Side-chain replacements in a minibinder against ribosomal protein bS16

The starting design was a 73-residue helical minibinder, modelled with its second helix lying across small ribosomal subunit protein bS16 and its first and fourth helices adding contacts. All structures and effects on binding reported here came from computation, not experiment.

Target sequence: MVKIRLKRMGAKKAPFYRIVVADSRSPRDGKFIEELGYYNPTTEPVTFKVDADKVNAWMKNGAQPSETVKKLLDKSGVTTK

Starting binder sequence: SIEEAKQELRRMIREALKNGEPDDLLVAPMLLEGEGLSAEDAFDIFYEEVEDSDELRAIMDEFREIYYKKRNQ

Structure prediction before any mutation:
Amino acid sequence: MVKIRLKRMGAKKAPFYRIVVADSRSPRDGKFIEELGYYNPTTEPVTFKVDADKVNAWMKNGAQPSETVKKLLDKSGVTTK
Amino acid sequence: SIEEAKQELRRMIREALKNGEPDDLLVAPMLLEGEGLSAEDAFDIFYEEVEDSDELRAIMDEFREIYYKKRNQ
Repeated sequence: MVKIRLKRMGAKKAPFYRIVVADSRSPRDGKFIEELGYYNPTTEPVTFKVDADKVNAWMKNGAQPSETVKKLLDKSGVTTK
Repeated sequence: SIEEAKQELRRMIREALKNGEPDDLLVAPMLLEGEGLSAEDAFDIFYEEVEDSDELRAIMDEFREIYYKKRNQ
């Protein structure tokens, strides 16, 4: 199963997250298929960027966003299904 | 409603723990803040649901510290 999930980057006290497509069986710090965007919750306003066309294309192909990614997409106005 | 937001946050945390997705888990409280749920309530719910992982709790402590530092600016 292919999932859309967050991958933590950045320093210990400066977290930064990439939004990635990965096989659900892959380790969380393993390979991912494609990067779709990023999210930094520590900025004001929060930093969020995602390629909506790519997100929608992957979801059409059966990729499942995590519950957190679903919420993030909803708050940003990106179609989630 | 505040109660619906709390239930949604607990569900998101429980699913992330079940699926082994700790990065999604750590972000969940911040996404619910401002939907009628205070940041303090969101962090409290995280600590209630994640009592067995000192690592995740320590990372959330750092996240919470950064959040309040940012809010004070």

On binder helix 2, Asp23 and Asp24 hydrogen-bonded to the target backbone, Val27 sat among target Leu6, Tyr17, Tyr39 and Thr68, and Leu31 lay against target Tyr39, Thr68, Lys71 and Leu72. Helix 1 met the target helix carrying Glu67 and Lys71, while helix 4 reached the target loops around Lys12 and Thr42.

1. R11N, N19E and P22W together left predicted binding essentially unaffected. In binder helix 1, Glu19 formed a salt bridge with target Lys3, which Asn19 had only grazed, and position 11 made no lasting contact. In helix 2, Trp22 rested on target Arg28 as proline had. Losses elsewhere, including the bridge from binder Lys70 to target Glu44, may have offset the gain. The starting design was kept.

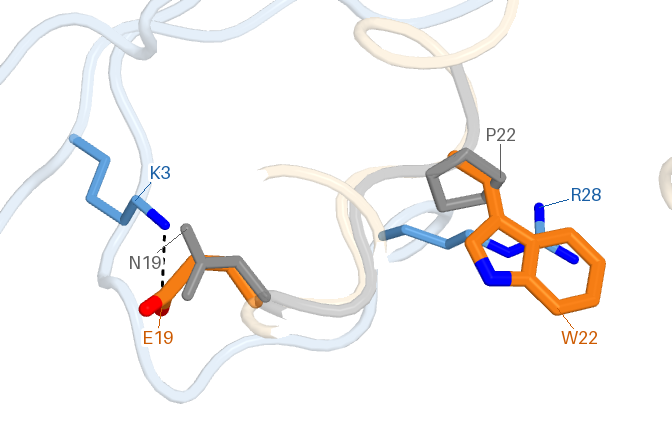
P22W and N19E beside target Lys3 and Arg28, with old side chains in gray, new ones in orange and target residues in blue. The close-ups each come from a single predicted structure, whose polar contacts are dashed; only those that persist from model to model count as bonds in the text.

2. The binder was altered by N19D and M30I, and its predicted grip stayed about as it was. Binder Asp19 remained at the fringe of target Lys3. In helix 2, Ile30 reached target Pro41, where methionine had found no stable partner, but this added nonpolar contact brought no net benefit. Neither replacement was retained.

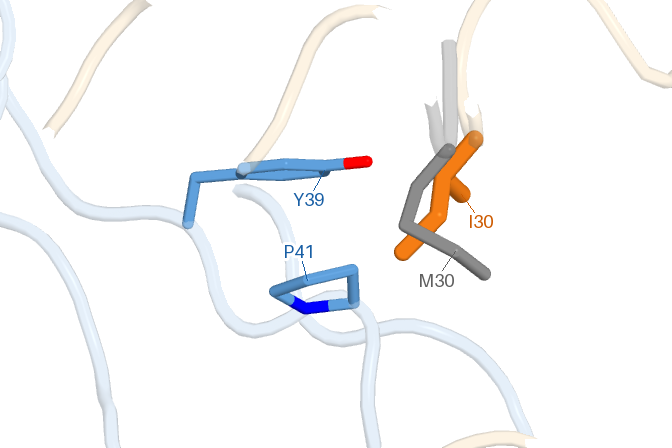
M30I with target Tyr39 and Pro41.

3. Predicted affinity after D23Y and D24V stood below that of the starting design, and the variant could not be placed reliably. Binder Asp23 had paired with target Arg28 and bonded to the Arg8 backbone, while binder Asp24 had bonded to target Ser66 and the Leu6 backbone. Removing both carboxylates probably dismantled this polar anchor.

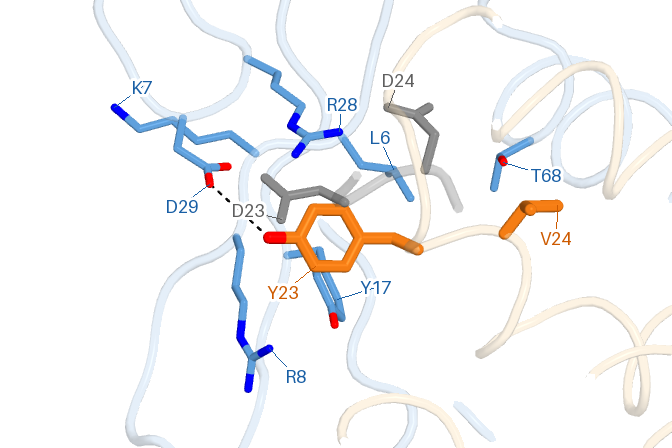
D23Y and D24V among target Leu6, Arg8, Tyr17, Arg28 and Thr68.

4. With M30F and K70E in place, the target was predicted to be engaged better than by the starting design. Unlike methionine, binder Phe30 lay against target Pro41 and Thr42. In helix 4, Glu70 gave up lysine's backbone hydrogen bonds and bridge to target Glu44, touching only Thr43, but binder Tyr67 and Arg71 now met target Thr42. Either the aromatic ring or the rearranged loop contacts could account for the gain. Both replacements were carried forward.

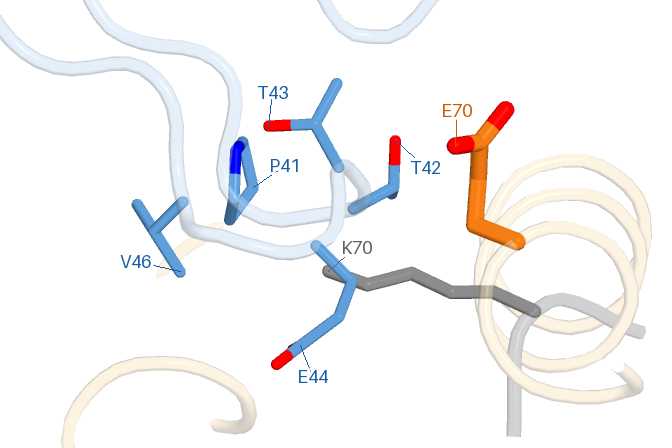
K70E beside target Pro41, Thr42, Thr43 and Glu44.

5. The computed affinity of the D23N and E62D variant, set against the best design so far, came out about even. Binder Asn23 kept aspartate's contact with target Tyr17 and added hydrogen bonds to target Asp29 and the Leu6 backbone. In helix 4, Asp62 stayed against target Lys13 and gained a salt bridge to it. These conservative replacements seemed tolerated but were not adopted.

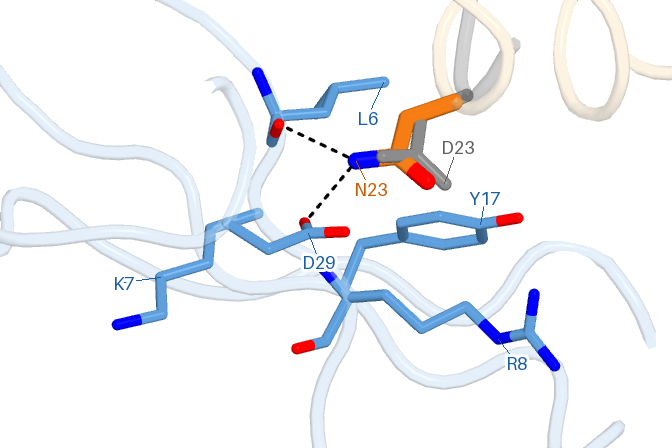
D23N with target Leu6, Tyr17 and Asp29.

6. As for D24Q, E35D and I66S, the binder ended up with far worse predicted binding and no dependable placement. Binder Asp24 had bonded to target Ser66, the binder's loop residue Glu35 had paired with target Lys71, and Ile66 in helix 4 had covered target Pro15 and Thr42. Altered reach at the first two sites and lost nonpolar bulk at the third were all plausible causes.

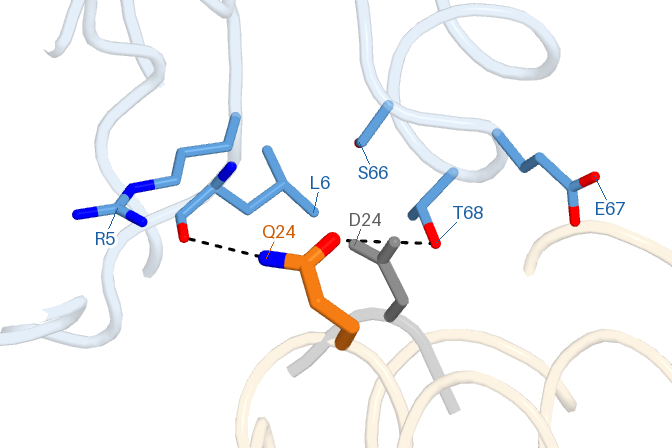
D24Q near target Leu6, Ser66 and Thr68.

7. The net result of D23N and F63E was poorer predicted binding. Binder Asn23 again bonded to target Leu6 and Asp29. In helix 4, Glu63 traded phenylalanine's packing against target Pro15 and Tyr17 for a salt bridge with Arg8. The backbone of binder Asp24 also lost its hydrogen bond to target Thr68, so the new charge pair may not have repaid what was surrendered.

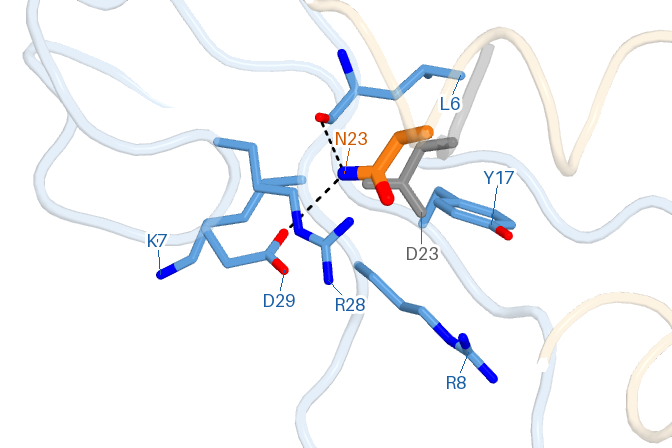
D23N among target Leu6, Arg8, Tyr17, Arg28 and Asp29.

8. The binder was altered by M12L and F63E, and its modelled grip was thereby tightened. In helix 1, Leu12 lay against target Glu67 and Lys71, where methionine had met Thr68 and Lys71. Binder Glu63 again paired with target Arg8, but this time preserved the packing against Pro15 and Tyr17 and hydrogen-bonded to the tyrosine. The contrast with variant 7 suggested that the accompanying replacement mattered, and F63E alone could not be credited. This became the best design so far.

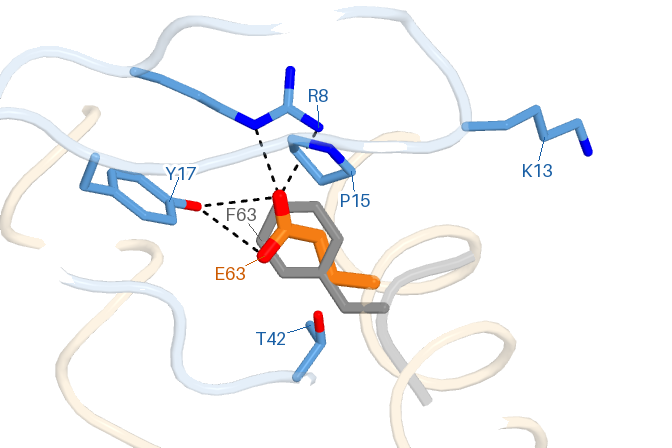
F63E with target Arg8, Pro15 and Tyr17.

9. Computed affinity after E70N and R71I fell below that of the best design so far. Binder Asn70 hydrogen-bonded to the backbone of target Thr42, a residue glutamate had leaned on. Binder Ile71, however, lost arginine's bonds to the target backbone at Thr42 and Thr43 and its salt bridge with Glu44. A short nonpolar side chain can supply neither, which probably explained the decline.

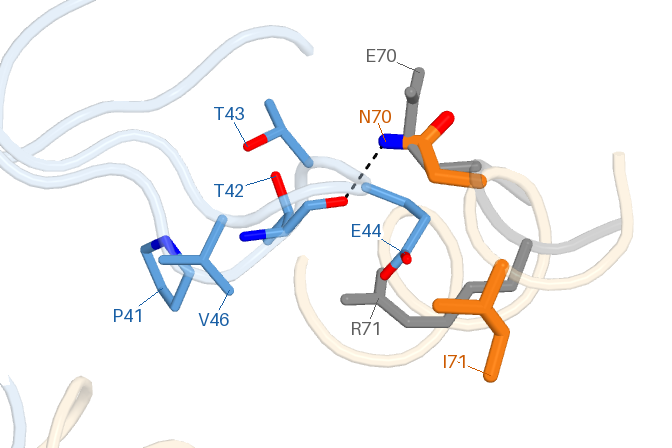
R71I and E70N beside target Thr42, Thr43 and Glu44.

10. With L12S and L56D in place, predicted engagement was far worse than for the best design so far, and no trustworthy arrangement emerged. Binder Leu12 had rested on target Glu67 and Lys71, whereas Leu56 in helix 4 had merely brushed target Arg28. Making both leucines small and polar may have weakened the binder's own helical packing as well as the interface.

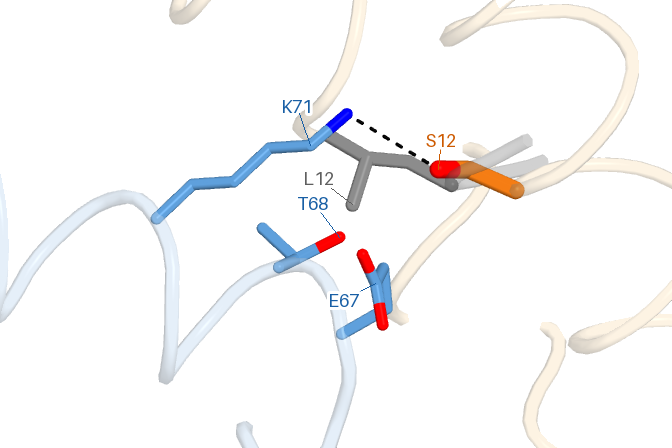
L12S near target Glu67, Thr68 and Lys71.

11. The predicted affinity of the E35R and E70S variant came out far behind the best design so far. Binder Arg35 put a positive charge beside target Lys71, replacing a salt bridge with likely repulsion. Binder Ser70 lost glutamate's contact with target Thr42, and binder Leu32 came away from target Lys71. The charge reversal was the likelier cause, though it was not tested alone.

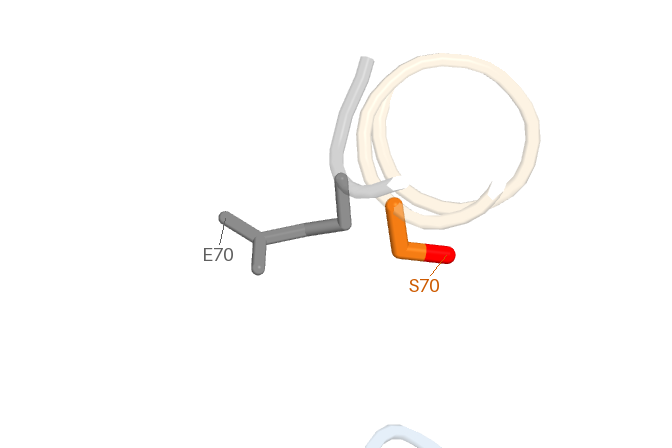
E70S, with the old binder laid onto the new pose and no target residue near enough to draw.

12. As for L26F and R71K, the binder was predicted to bind far worse. In helix 2, Phe26 pressed on target Tyr17, which leucine had hardly reached. Binder Lys71 kept the bridge to target Glu44 but lost the backbone bond to Thr42. Binder Asp23 also slipped off target Leu6 and Tyr17, and binder Asp24 lost its bond to target Thr68, so the larger ring may have disturbed the neighbouring anchor.

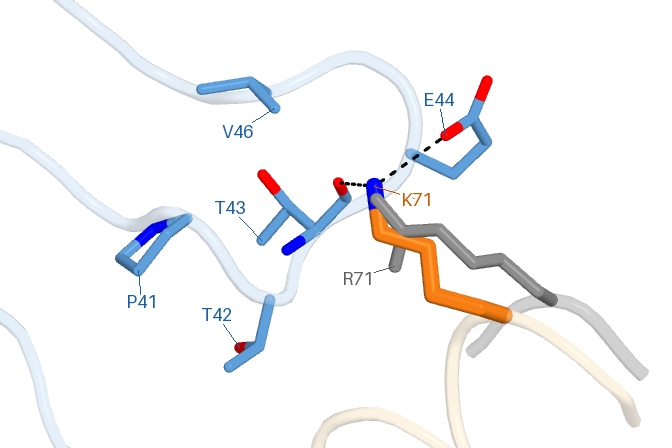
R71K beside target Thr42, Thr43 and Glu44.

13. P22Y and V27W resulted in much poorer predicted binding, with the binder's position left uncertain. Binder Pro22 had touched target Arg28, and binder Val27 had nestled among target Leu6, Tyr17, Tyr39 and Thr68. Since position 22 had accepted tryptophan in variant 1, overfilling the valine's site was the more plausible explanation.

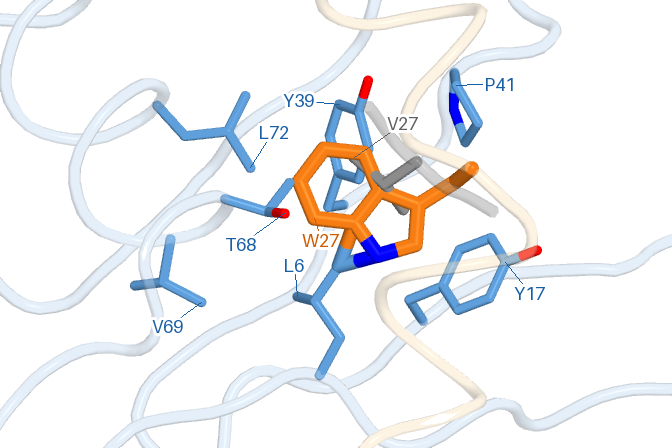
V27W among target Leu6, Tyr17, Tyr39 and Thr68.

14. The binder was altered by F30W, L31Y and E70L, and its expected grip loosened greatly. No reliable complex was obtained. Binder Phe30 had met target Pro41, binder Glu70 had met target Thr42, and binder Leu31 had fitted between target Tyr39 and the helix bearing Leu72. Larger aromatics may have crowded this surface, although the individual effects could not be separated.

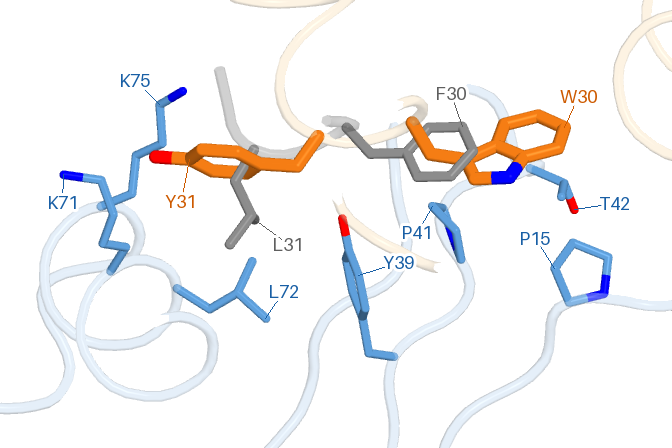
L31Y and F30W with target Tyr39, Pro41, Lys71 and Leu72.

15. Modelled affinity after Q7E, D24E and R71Q stood far below that of the best design so far. Position 7 in binder helix 1 stayed out of contact. Binder Glu24 retained bonds to target Leu6 and Ser66 but lost the backbone bond to Thr68, and binder Asp23 and Val27 shed contacts, as though the longer side chain had displaced helix 2. Binder Gln71 also forfeited arginine's hydrogen bonds and its bridge to target Glu44.

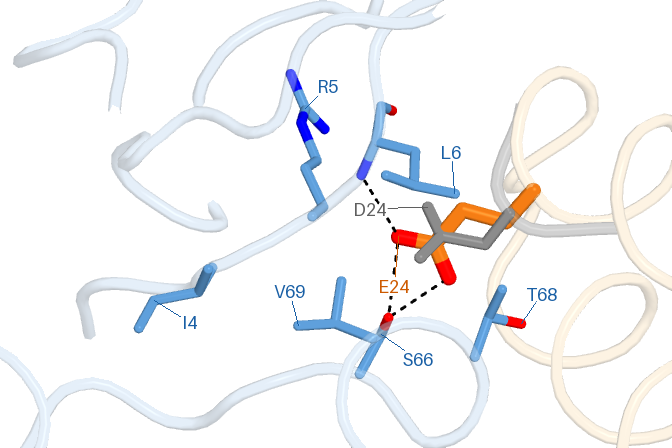
D24E near target Arg5, Leu6, Ser66 and Thr68.

16. With L32Q and I66R in place, the target was predicted to be engaged far less well, and the binder found no convincing position. Leu32 in helix 2 had lain along target Lys71, and binder Ile66 against target Lys13, Pro15 and Thr42. Both replacements removed nonpolar surface, and arginine may also have been repelled by the target's nearby lysines.

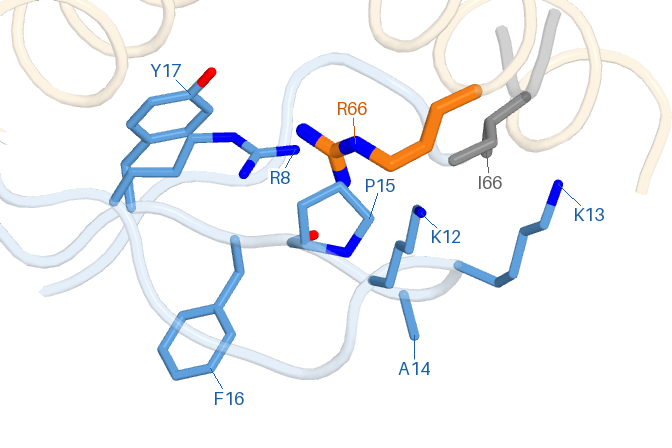
I66R, with the variant laid onto the earlier design's pose, near target Lys12, Lys13 and Pro15.

17. The computed affinity of the E15V and L25A variant, set against the best design so far, came out ahead. In helix 1, Val15 touched target Glu67 as glutamate had, but without placing one acid beside another. Position 25 in helix 2 made no lasting contact before or after, although binder Leu26 now settled on target Tyr17. Relief of repulsion or a small adjustment of helix 2 could have contributed. Both replacements were carried forward.

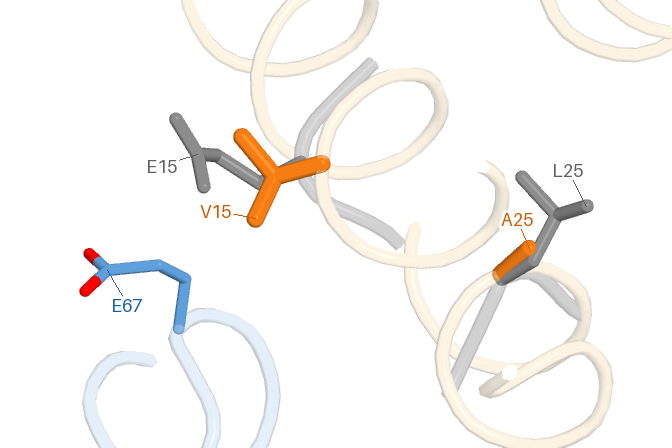
E15V and L25A with target Glu67.

18. As for E33I, R64K and E70A, the binder ended up with better predicted binding. Its loop residue Ile33 lost a backbone hydrogen bond to target Lys75, position 64 in helix 4 remained out of contact, and binder Ala70, like glutamate in this comparison, only skimmed the target loop. These contacts did not explain the gain, though binder Phe30 and Tyr67 newly closed onto target Thr42. All three replacements were kept.

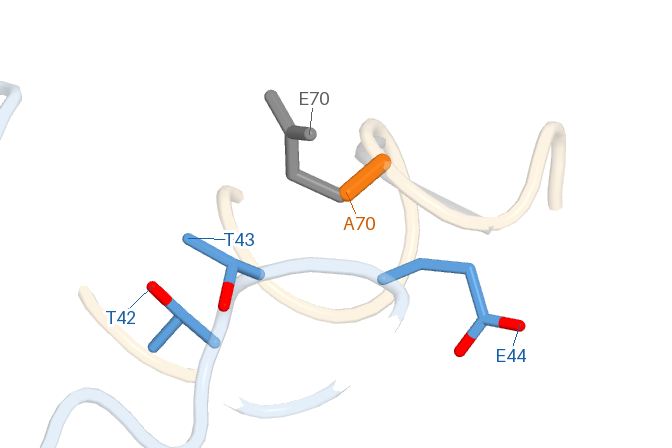
E70A beside target Thr42, Thr43 and Glu44.

19. The net result of E63D, Y67W and A70P was far poorer predicted binding. The shorter binder Asp63 still met target Arg8 and Pro15 but no longer reached Tyr17. Binder Trp67 lost tyrosine's packing against target Thr42, and binder Pro70, which made no stable contact, may have distorted helix 4. Binder Asp23 and Leu26 also withdrew from target Tyr17.

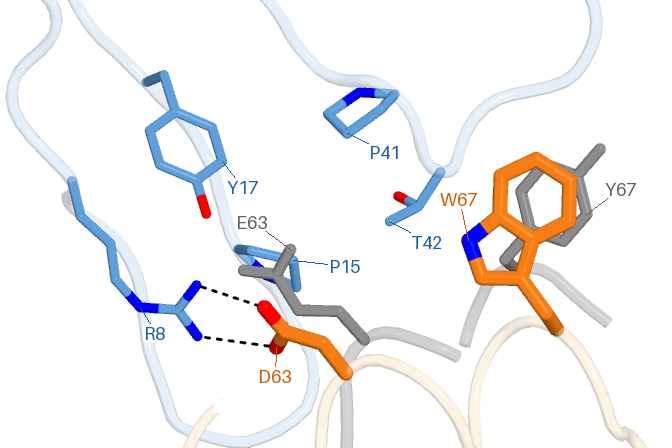
E63D and Y67W with target Arg8, Pro15, Tyr17, Pro41 and Thr42.

Variant 18 was the best design overall, carrying M12L, E15V, L25A, M30F, E33I, F63E, R64K and K70A relative to the start. Its predicted binding was far better than the starting design's, and its interface was modelled with confidence.

Final binder sequence: SIEEAKQELRRLIRVALKNGEPDDALVAPFLLIGEGLSAEDAFDIFYEEVEDSDELRAIMDEEKEIYYKARNQ

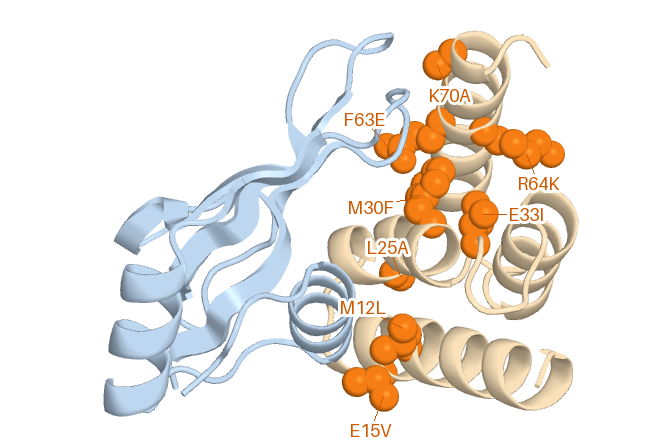
The final complex, with the target in pale blue, the binder in pale orange and side chains differing from the start as orange spheres.

Because replacements were made in groups, preferences at single positions remained inferences. On binder helix 2, the predictions favored short polar anchors, with aspartate at 24 and aspartate or possibly asparagine at 23, followed by compact nonpolar Val27 and Leu31 around target Tyr39 and by binder Phe30 over target Pro41. Facing target Glu67 and Lys71, they favored nonpolar binder residues at 12, 15 and 32 and glutamate at 35. On helix 4, they favored Glu63, long enough to reach both target Arg8 and Tyr17, together with binder Ile66 and Tyr67 against target Thr42, and binder Arg71 to hold the target loop's backbone and Glu44. They disfavored variants that lengthened binder residue 24, put bulky aromatics at 26, 27 or 31, brought positive charge to 35 or 66, made nonpolar sites such as 12 and 66 polar, replaced Arg71, or introduced proline into helix 4.